Scientist: The surface this antibody Fv covers is a stretch of strands and flanking loops on the molybdopterin synthase sulfur carrier subunit from Alphaproteobacteria.

The target is: MVKVYLWSGLRSLTDGKEAVDIEASNIREVLDGLQNAYPELKAPIAAGVSVAVDGKIISSDLTTSVSEESEIYLMQKLRGG

The starting antibody is: VH: EVQLVQSGAEVKKPGESLKISCKGSGYSSTLRSVGWVRQMPGKGLEWMGIIFTANGNIRYSPSFQGQVTISADKSITTAYLQWSSLKASDTAMYYCARTGHYVAGAFGHWGQGTLVTVSS VL: DIVMTQTPLSSPVTLGQPASISCRSSQSLVHENGPTFFYWLQQRPGQPPRLLIYEVSERASGVPDRFSGSGAGTDFTLKISRVEAEDVGVYYCMQVNEKTTTFGGGTKVEIK

A model of the two together, with the target as the first chain:
């Protein structure tokens, strides 16, 4: 189980939770697990997200490993601007 | 919530080494990340650096790179800040802080501080 | 490096009156891969700092609703709608990015 922190805008889609536990060993599995546990996250994730793992923002390499010691944060991806 | 408990105040002489600690307390606590902050007497806060315990990666402020060593021991939920040779200018309050429930790198939990006094 | 500049340096306030603290960053804090990582900390006399506001405007747990944060880009504001005696202390803005964490110089709020 890894703990995934969510930005404040997702709180209403995750039963008010600011963090959720997901069975995952990489970022792809984190995103899949989030969408399976909370189907309303599908639209925000499809609109574009980045994942910060231990202070590094990972926007494209979904094979990046995670563990229960990892500090994982789901971030809204901004485009254009 | 997890409490951060820092080691006690230190009175040292210039040239001495020092290692201060920041221990997470609470049932089943995990550090994940621990940052260190200096506050010189009567001054503001200065970020020194952060350690991520999952992979041991450390990020130092440019001002503190090479001046201190940050480390952690996950088996005892403890982070450390270390000097090989103290200077009088190292006299300050040192806080540890870790990420709470809000955002990665945001210091939602703070230790009580460790006062380090370096004088001859 | 991002420089965080706070104004005023000192804010003496009559009890029950509002206070407003500004923080200006040397660069836009808008990031293409994430939200704005901007925070306010409170340090009461003789105490460690505590998190007051995160994500520009979200109050941390246990923070009274008389505290509010706002701003975008380079300009951010902390407001206290009615200053109470327990609000005395130094307030710091803080930004976090992939490389560093930077604090503002602090604003002292005191009762006059």
């Amino acid at each position: 189980m890894v703990k995934v922190y969510l930005w404040s805008g997702l709180r209403s889609l995750t039963d008010g939770k600011e963090a959720v536990d997901i069975e995952a060993s990489n970022i792809r599995e984190v995103l899949d697990g989030l969408q399976n546990a909370y189907p309303e996250l599908k639209a925000p994730i499809a609109a574009g997200v980045s994942v910060a793992v231990d202070g590094k923002i990972i926007s494209s390499d979904l094979t990046t490993s995670v563990s229960e010691e990892s500090e994982i944060y789901l971030m809204q991806k901004l485009r254009g601007g | 919530e997890v409490q951060l408990v820092q080691s006690g105040a230190e009175v040292k002489k210039p040239g001495e080494s020092l290692k201060i600690s920041c221990k997470g307390s609470g049932y089943s606590s995990t550090l994940r990340s621990v940052g260190w902050v200096r506050q010189m007497p009567g001054k503001g806060l200065e970020w020194m650096g952060i350690i991520f315990t999952a992979n041991g990666n450390i990020r130092y402020s440019p001002s503190f790179q090479g001046q201190v060593t940050i480390s952690a021991d996950k088996s005892i939920t403890t982070a450390y800040l270390q000097w090989s040779s103290l200077k009088a200018s190292d006299t300050a309050m040192y806080y540890c802080a870790r990420t709470g429930h809000y955002v990665a790198g945001a210091f939602g939990h703070w230790g009580q501080g460790t006062l380090v006094t370096v004088s001859s | 490096d991002i420089v965080m500049t706070q104004t005023p340096l000192s804010s003496p306030v009559t009890l029950g009156q509002p206070a407003s603290i500004s923080c200006r960053s040397s660069q836009s804090l808008v990031h293409e891969n994430g939200p704005t990582f901007f925070y306010w900390l409170q340090q009461r006399p003789g105490q460690p700092p505590r998190l007051l506001i995160y994500e520009v405007s979200e109050r941390a747990s246990g923070v009274p609703d008389r505290f509010s944060g706002s701003g975008a880009g380079t300009d951010f504001t902390l407001k206290i709608s009615r200053v109470e005696a327990e609000d005395v202390g130094v307030y710091y803005c803080m930004q976090v990015n992939e490389k560093t964490t930077t604090f503002g110089g602090g604003t002292k709020v005191e009762i006059k």

How do they meet?

Colleague: The heavy chain lies against the acidic target residues Asp54, Glu69 and Glu71, the light chain covers the hydrophobic Ile57 and Met75, and both reach Tyr73. All structures and outcomes here are computed predictions, not measurements. Numbering runs sequentially along each chain; antibody residues are marked heavy or light, and unmarked residues are the target's.

Scientist: Taking that antibody as the baseline, what about heavy Ala54 to His? The alanine, in CDR-H2, rests against Glu69.

Colleague: Predicted affinity decreases. The design has no reliable placement, so it is only an inference that the ring is too bulky here.

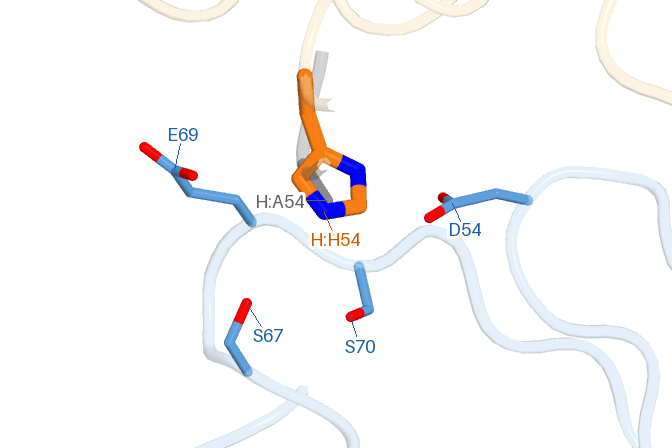
Heavy Ala54 to His, with the old side chain gray, the new one orange, and target Asp54, Ser67, Glu69 and Ser70 blue. Here and below, any dashes link polar atoms that lie close in one sampled model; the text counts only contacts that most of the models share.

Scientist: And heavy Thr53 to Leu, next door? The threonine only grazes Glu69.

Colleague: That is predicted to weaken binding. Leucine finds no lasting contact, and heavy Thr30 leaves Glu69, although heavy Asn55 gains a hydrogen bond to Asp54. A hydrophobic side chain may suit this acidic edge poorly.

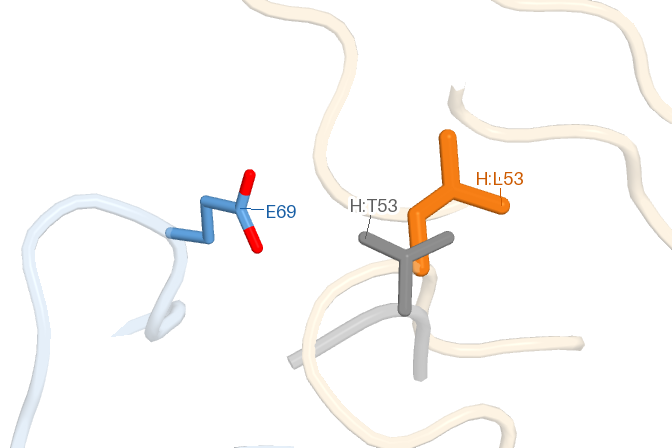
Heavy Thr53 to Leu, beside target Glu69.

Scientist: Light Glu58, in CDR-L2, sits against Ser8. What does light Glu58 to Arg do?

Colleague: It is predicted to be harmful. The new contacts are uncertain, but a positive charge might be unwelcome near Arg11.

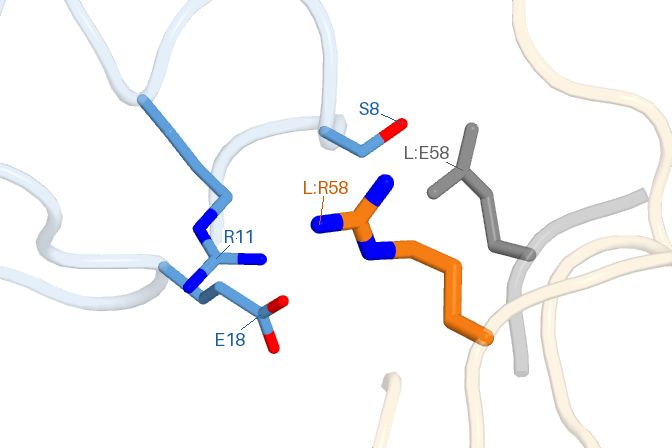
Light Glu58 to Arg, with target Ser8, Arg11 and Glu18.

Scientist: Suppose heavy Ala54 to His comes with light Glu98 to Ile. The alanine touches Glu69, while the CDR-L3 glutamate lies against Ile57 and hydrogen-bonds to its backbone.

Colleague: The modelled interaction gets much weaker, with no dependable pose. Isoleucine cannot make that hydrogen bond, which may add to the histidine's cost, but its effect alone is unknown.

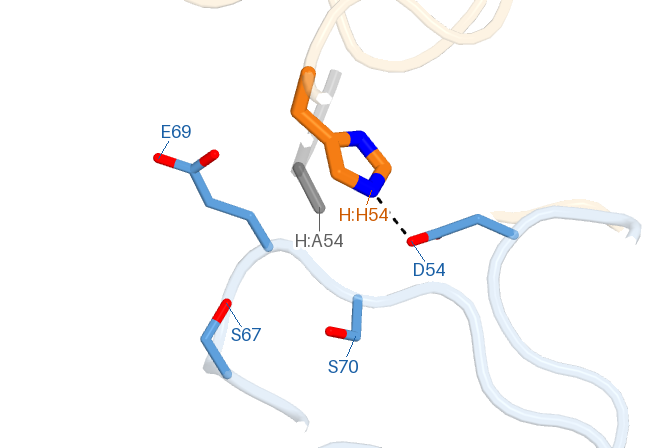
Heavy Ala54 to His in the paired design, with target Asp54, Ser67, Glu69 and Ser70.

Scientist: How about heavy Arg32 to Glu, in CDR-H1? The arginine lies against Lys3 and Glu71.

Colleague: Predicted affinity decreases sharply. No trustworthy arrangement emerges, though a negative charge would plausibly be repelled by Glu71 and its acidic neighbours.

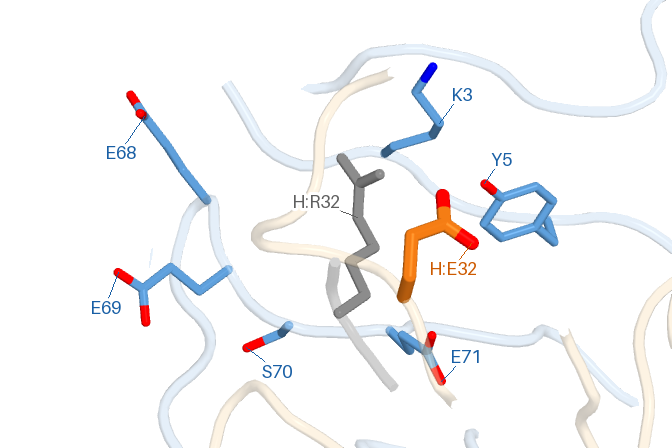
Heavy Arg32 to Glu, with target Lys3, Tyr5, Glu69 and Glu71.

Scientist: Light Glu55, in CDR-L2, hydrogen-bonds to Tyr73 and to the side chain and backbone of Ser8. What happens with light Glu55 to Ser?

Colleague: This design is predicted to bind far more weakly. Its contacts cannot be assigned with confidence, but serine is probably too short to bridge those partners.

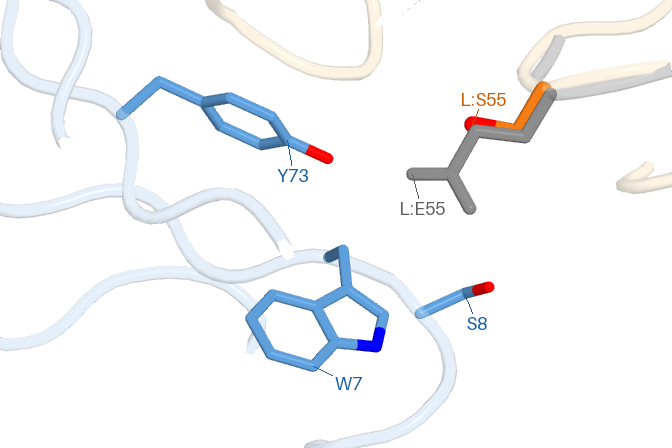
Light Glu55 to Ser, laid onto the baseline's pose, with target Trp7, Ser8 and Tyr73.

Scientist: In CDR-H3, what about heavy Tyr102 to Lys? The tyrosine just brushes Tyr73.

Colleague: That is predicted to be very harmful, and the binding geometry is left unclear. So faint a contact doesn't explain it; perhaps the ring supports the loop's shape.

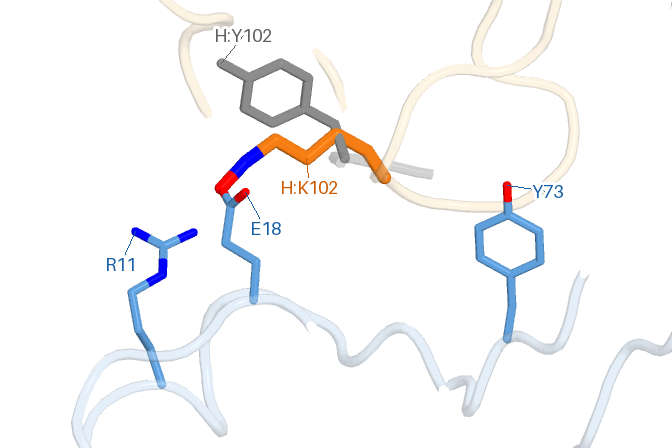
Heavy Tyr102 to Lys, with target Arg11, Glu18 and Tyr73.

Scientist: And light Glu98 to Met, replacing the glutamate that touches Ile57 and bonds to its backbone?

Colleague: It is predicted to be harmless, with no real gain, so the starting antibody remains the baseline. Methionine gives up the hydrogen bond but stays against Ile57, and light Glu55 settles against Ser8. Hydrophobic contact may offset the lost bond.

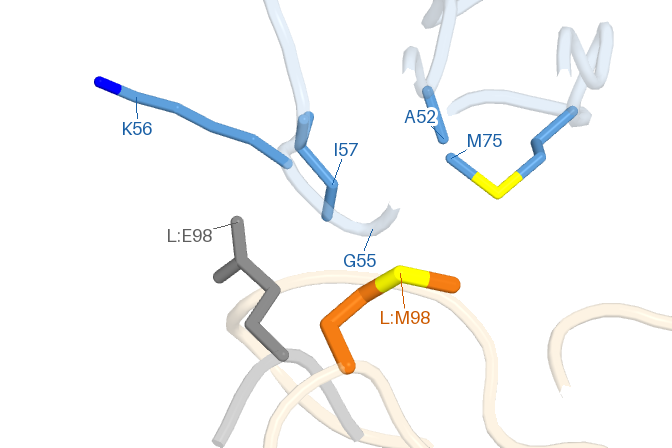
Light Glu98 to Met, with target Lys56, Ile57 and Met75.

Scientist: What does heavy Ala104 to Phe do? This CDR-H3 alanine touches Tyr73.

Colleague: Predicted affinity increases, and this design becomes the baseline. The ring keeps Tyr73 and reaches Ala52 and Gly55, whose small size probably leaves room to fill. The backbone of heavy Thr99 now bonds to Tyr73, light His31 meets Ile57, and light Asn33 meets Ser59, although the light chain loses hydrogen bonds to Ser8 and Arg11.

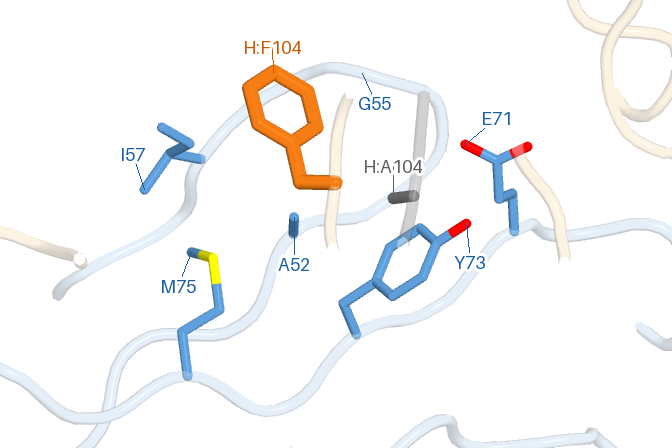
Heavy Ala104 to Phe, with target Ala52, Gly55, Ile57 and Tyr73.

Scientist: From there, how does heavy Phe52 to His fare? That CDR-H2 ring covers Asp54 and Gly55.

Colleague: The modelled interaction gets weaker. Histidine stays on Asp54 and bonds to its backbone but leaves Gly55, while heavy Arg32 and heavy Thr53 lose contacts. The hydrogen bond apparently cannot replace the phenyl ring's coverage.

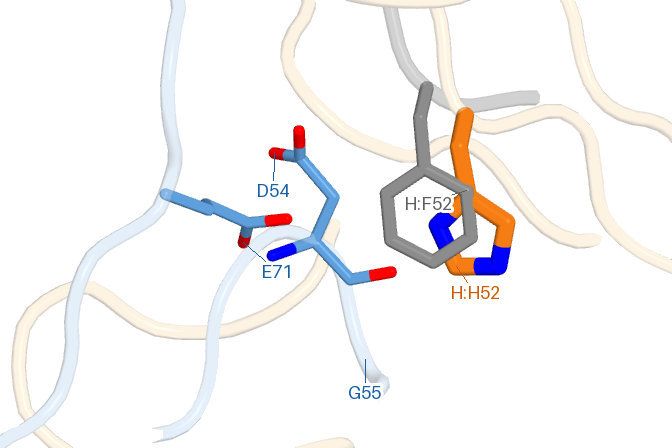
Heavy Phe52 to His, with target Asp54, Gly55 and Glu71.

Scientist: What about heavy Ala54 to Lys, where the alanine rests on Glu69?

Colleague: It is predicted to weaken binding. Lysine hydrogen-bonds to Ser70 without forming a salt bridge to Glu69, and the bonds from heavy Thr53 to Glu69 and heavy Thr99 to Tyr73 disappear. Together with the histidine result, this suggests the position suits a small residue.

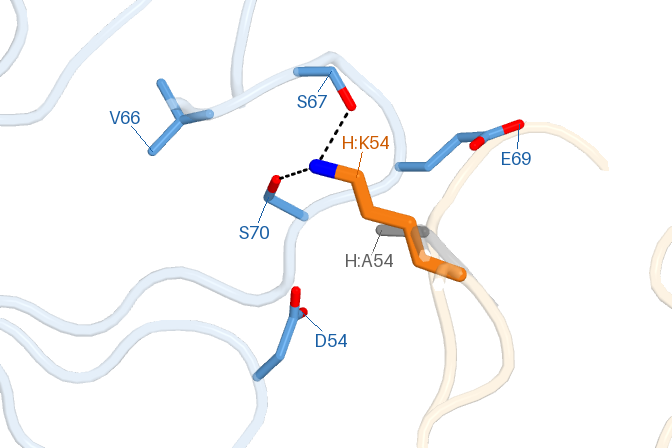
Heavy Ala54 to Lys, with target Asp54, Glu69 and Ser70.

Scientist: Heavy Arg59, in CDR-H2, touches Gly55 and hydrogen-bonds to its backbone. What follows from heavy Arg59 to Leu?

Colleague: Predicted affinity is about the same, and the baseline keeps arginine. Leucine makes no consistent target contact, so the arginine's bond probably contributes little overall.

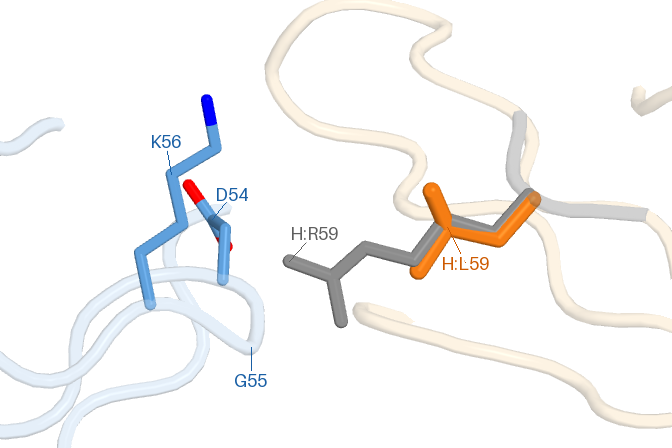
Heavy Arg59 to Leu, with target Asp54, Gly55 and Lys56.

Scientist: And heavy Phe104 to Ile, replacing the ring on Ala52, Gly55 and Tyr73?

Colleague: That design is predicted to bind more weakly. Of those partners, isoleucine keeps only Gly55. Like alanine, it seems unable to span the patch, so being hydrophobic is probably not enough.

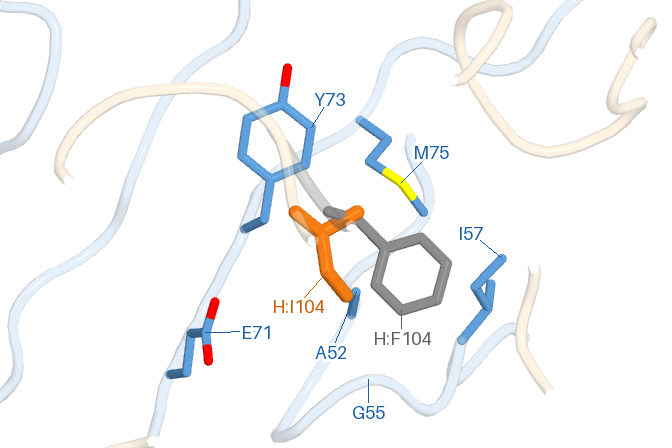
Heavy Phe104 to Ile, with target Ala52, Gly55 and Tyr73.

Scientist: Light Phe37, in CDR-L1, now lies against Ile57 and Met75. How does light Phe37 to Trp do?

Colleague: The mutation is predicted to be harmful. Tryptophan holds Met75 but loses Ile57, as does light His31, even as light Glu32 regains a backbone bond to Leu78. The larger ring may shift the loop.

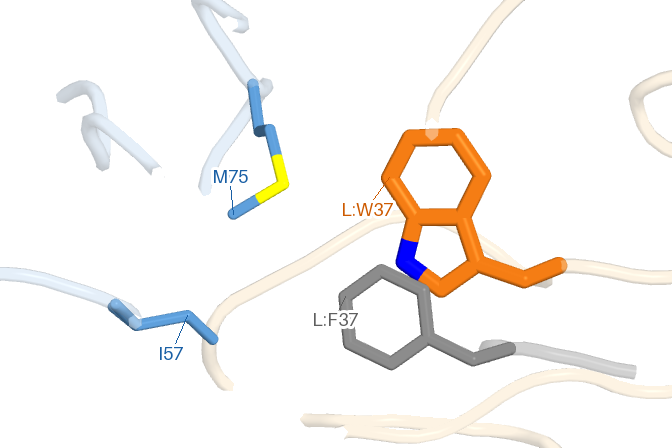
Light Phe37 to Trp, with target Ile57 and Met75.

Scientist: What about light Glu58 to Ser? In this baseline the glutamate hardly reaches Ser8.

Colleague: Modelled binding is essentially unchanged, and the mutation is not kept. Serine has no stable partner. Elsewhere, heavy Tyr102 meets Arg11 and Glu18, while heavy Thr53 and heavy Thr99 lose hydrogen bonds. The glutamate appears dispensable, though arginine is a poor substitute in the starting antibody.

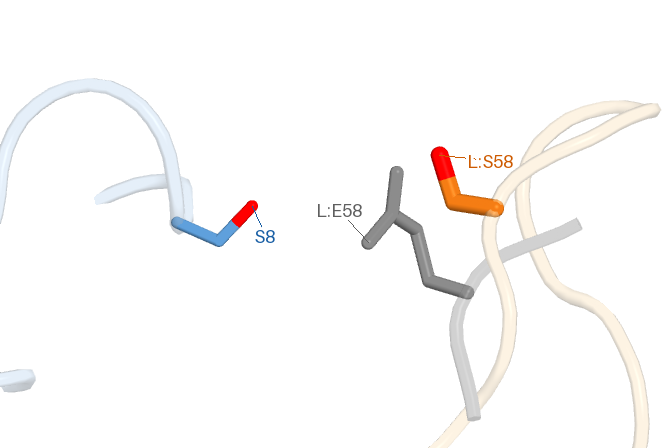
Light Glu58 to Ser, beside target Ser8.

Scientist: And heavy Val103 to Gly, in CDR-H3? The valine only skims Tyr73.

Colleague: Predicted affinity increases greatly, making this the baseline. Glycine also only skims Tyr73, so direct contact doesn't explain the gain. Heavy His101 now meets Glu18, heavy Thr99 loses its backbone bond to Tyr73, and heavy Arg32 comes close to the similarly charged Lys3. Removing the branched side chain may let the loop settle more comfortably.

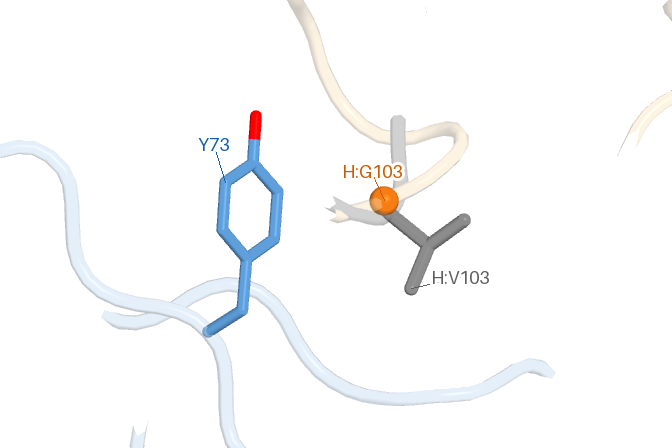
Heavy Val103 to Gly, beside target Tyr73.

Scientist: Suppose heavy Asn55 to Lys comes with light Pro35 to Asn. The CDR-H2 asparagine grazes Asp54, and the CDR-L1 proline rests on Met75.

Colleague: Together they are predicted to strengthen binding, and both enter the baseline. The lysine hydrogen-bonds to Ser65. The new asparagine bonds to the backbone of Gln76 and touches Leu78, while light Asn33 pairs backbones with Leu78 and bonds to Ser50 through its side chain. These polar contacts may secure the interface's edges, but neither mutation can be credited alone.

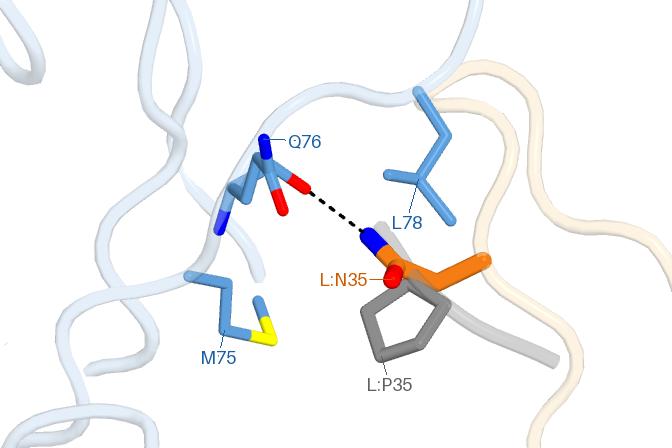
Light Pro35 to Asn, with target Met75, Gln76 and Leu78.

Scientist: What does heavy Arg32 to Leu do? The arginine now touches Lys3, Ser70 and Glu71 and bonds to the Ser70 backbone, with its charge near that of Lys3.

Colleague: The modelled interaction gets far weaker. Leucine touches Tyr5 and Glu71, but the Ser70 bond is gone. Heavy Lys55 leaves Ser65 and heavy His101 leaves Tyr5, although heavy Lys74 gains a salt bridge to Glu69. Arginine's reach, bonding and charge beside the acidic patch probably outweigh any repulsion from Lys3.

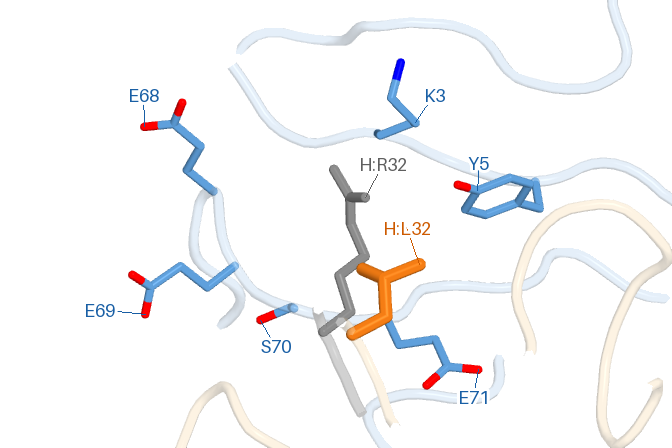
Heavy Arg32 to Leu, with target Lys3, Tyr5, Ser70 and Glu71.

Scientist: Which design comes out best overall?

Colleague: The one combining heavy Asn55 to Lys, heavy Val103 to Gly, heavy Ala104 to Phe and light Pro35 to Asn. It is predicted to bind far more tightly than the starting antibody, with a confidently modelled interface.

Its sequence is: VH: EVQLVQSGAEVKKPGESLKISCKGSGYSSTLRSVGWVRQMPGKGLEWMGIIFTAKGNIRYSPSFQGQVTISADKSITTAYLQWSSLKASDTAMYYCARTGHYGFGAFGHWGQGTLVTVSS VL: DIVMTQTPLSSPVTLGQPASISCRSSQSLVHENGNTFFYWLQQRPGQPPRLLIYEVSERASGVPDRFSGSGAGTDFTLKISRVEAEDVGVYYCMQVNEKTTTFGGGTKVEIK

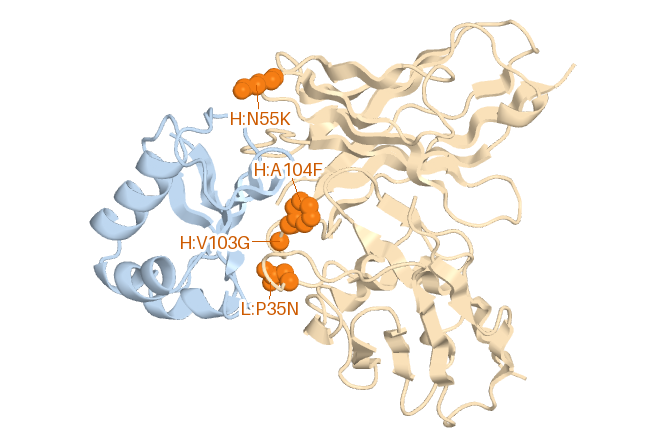
The whole final complex, with the target pale blue, the antibody pale orange, and side chains that differ from the start as orange spheres.

Scientist: So what does this target want from a binder?

Colleague: In the centre, the predictions favor phenylalanines: heavy Phe104 over Ala52, Gly55 and Ile57, heavy Phe52 over Asp54 and Gly55, and light Phe37 against Ile57 and Met75. They also favor heavy Tyr102 and heavy Gly103, possibly for the shape of the loop that bonds to Glu18, Glu71 and Tyr73.

Along the acidic stretch from Glu69 to Glu71, they favor the long, positive heavy Arg32, the polar heavy Thr53 and the small heavy Ala54. At the edges, heavy Lys55 and light Asn35 are favored as a pair. There is some latitude at heavy position 59 for leucine, light position 58 for serine and light position 98 for methionine.

The predictions argue against bulk at heavy position 54, leucine at heavy position 32 or 53, reversed charges at heavy position 32 or light position 58, and smaller or larger substitutes for the central phenylalanines. They also disfavor shortening light Glu55, at least while it bridges Ser8 and Tyr73.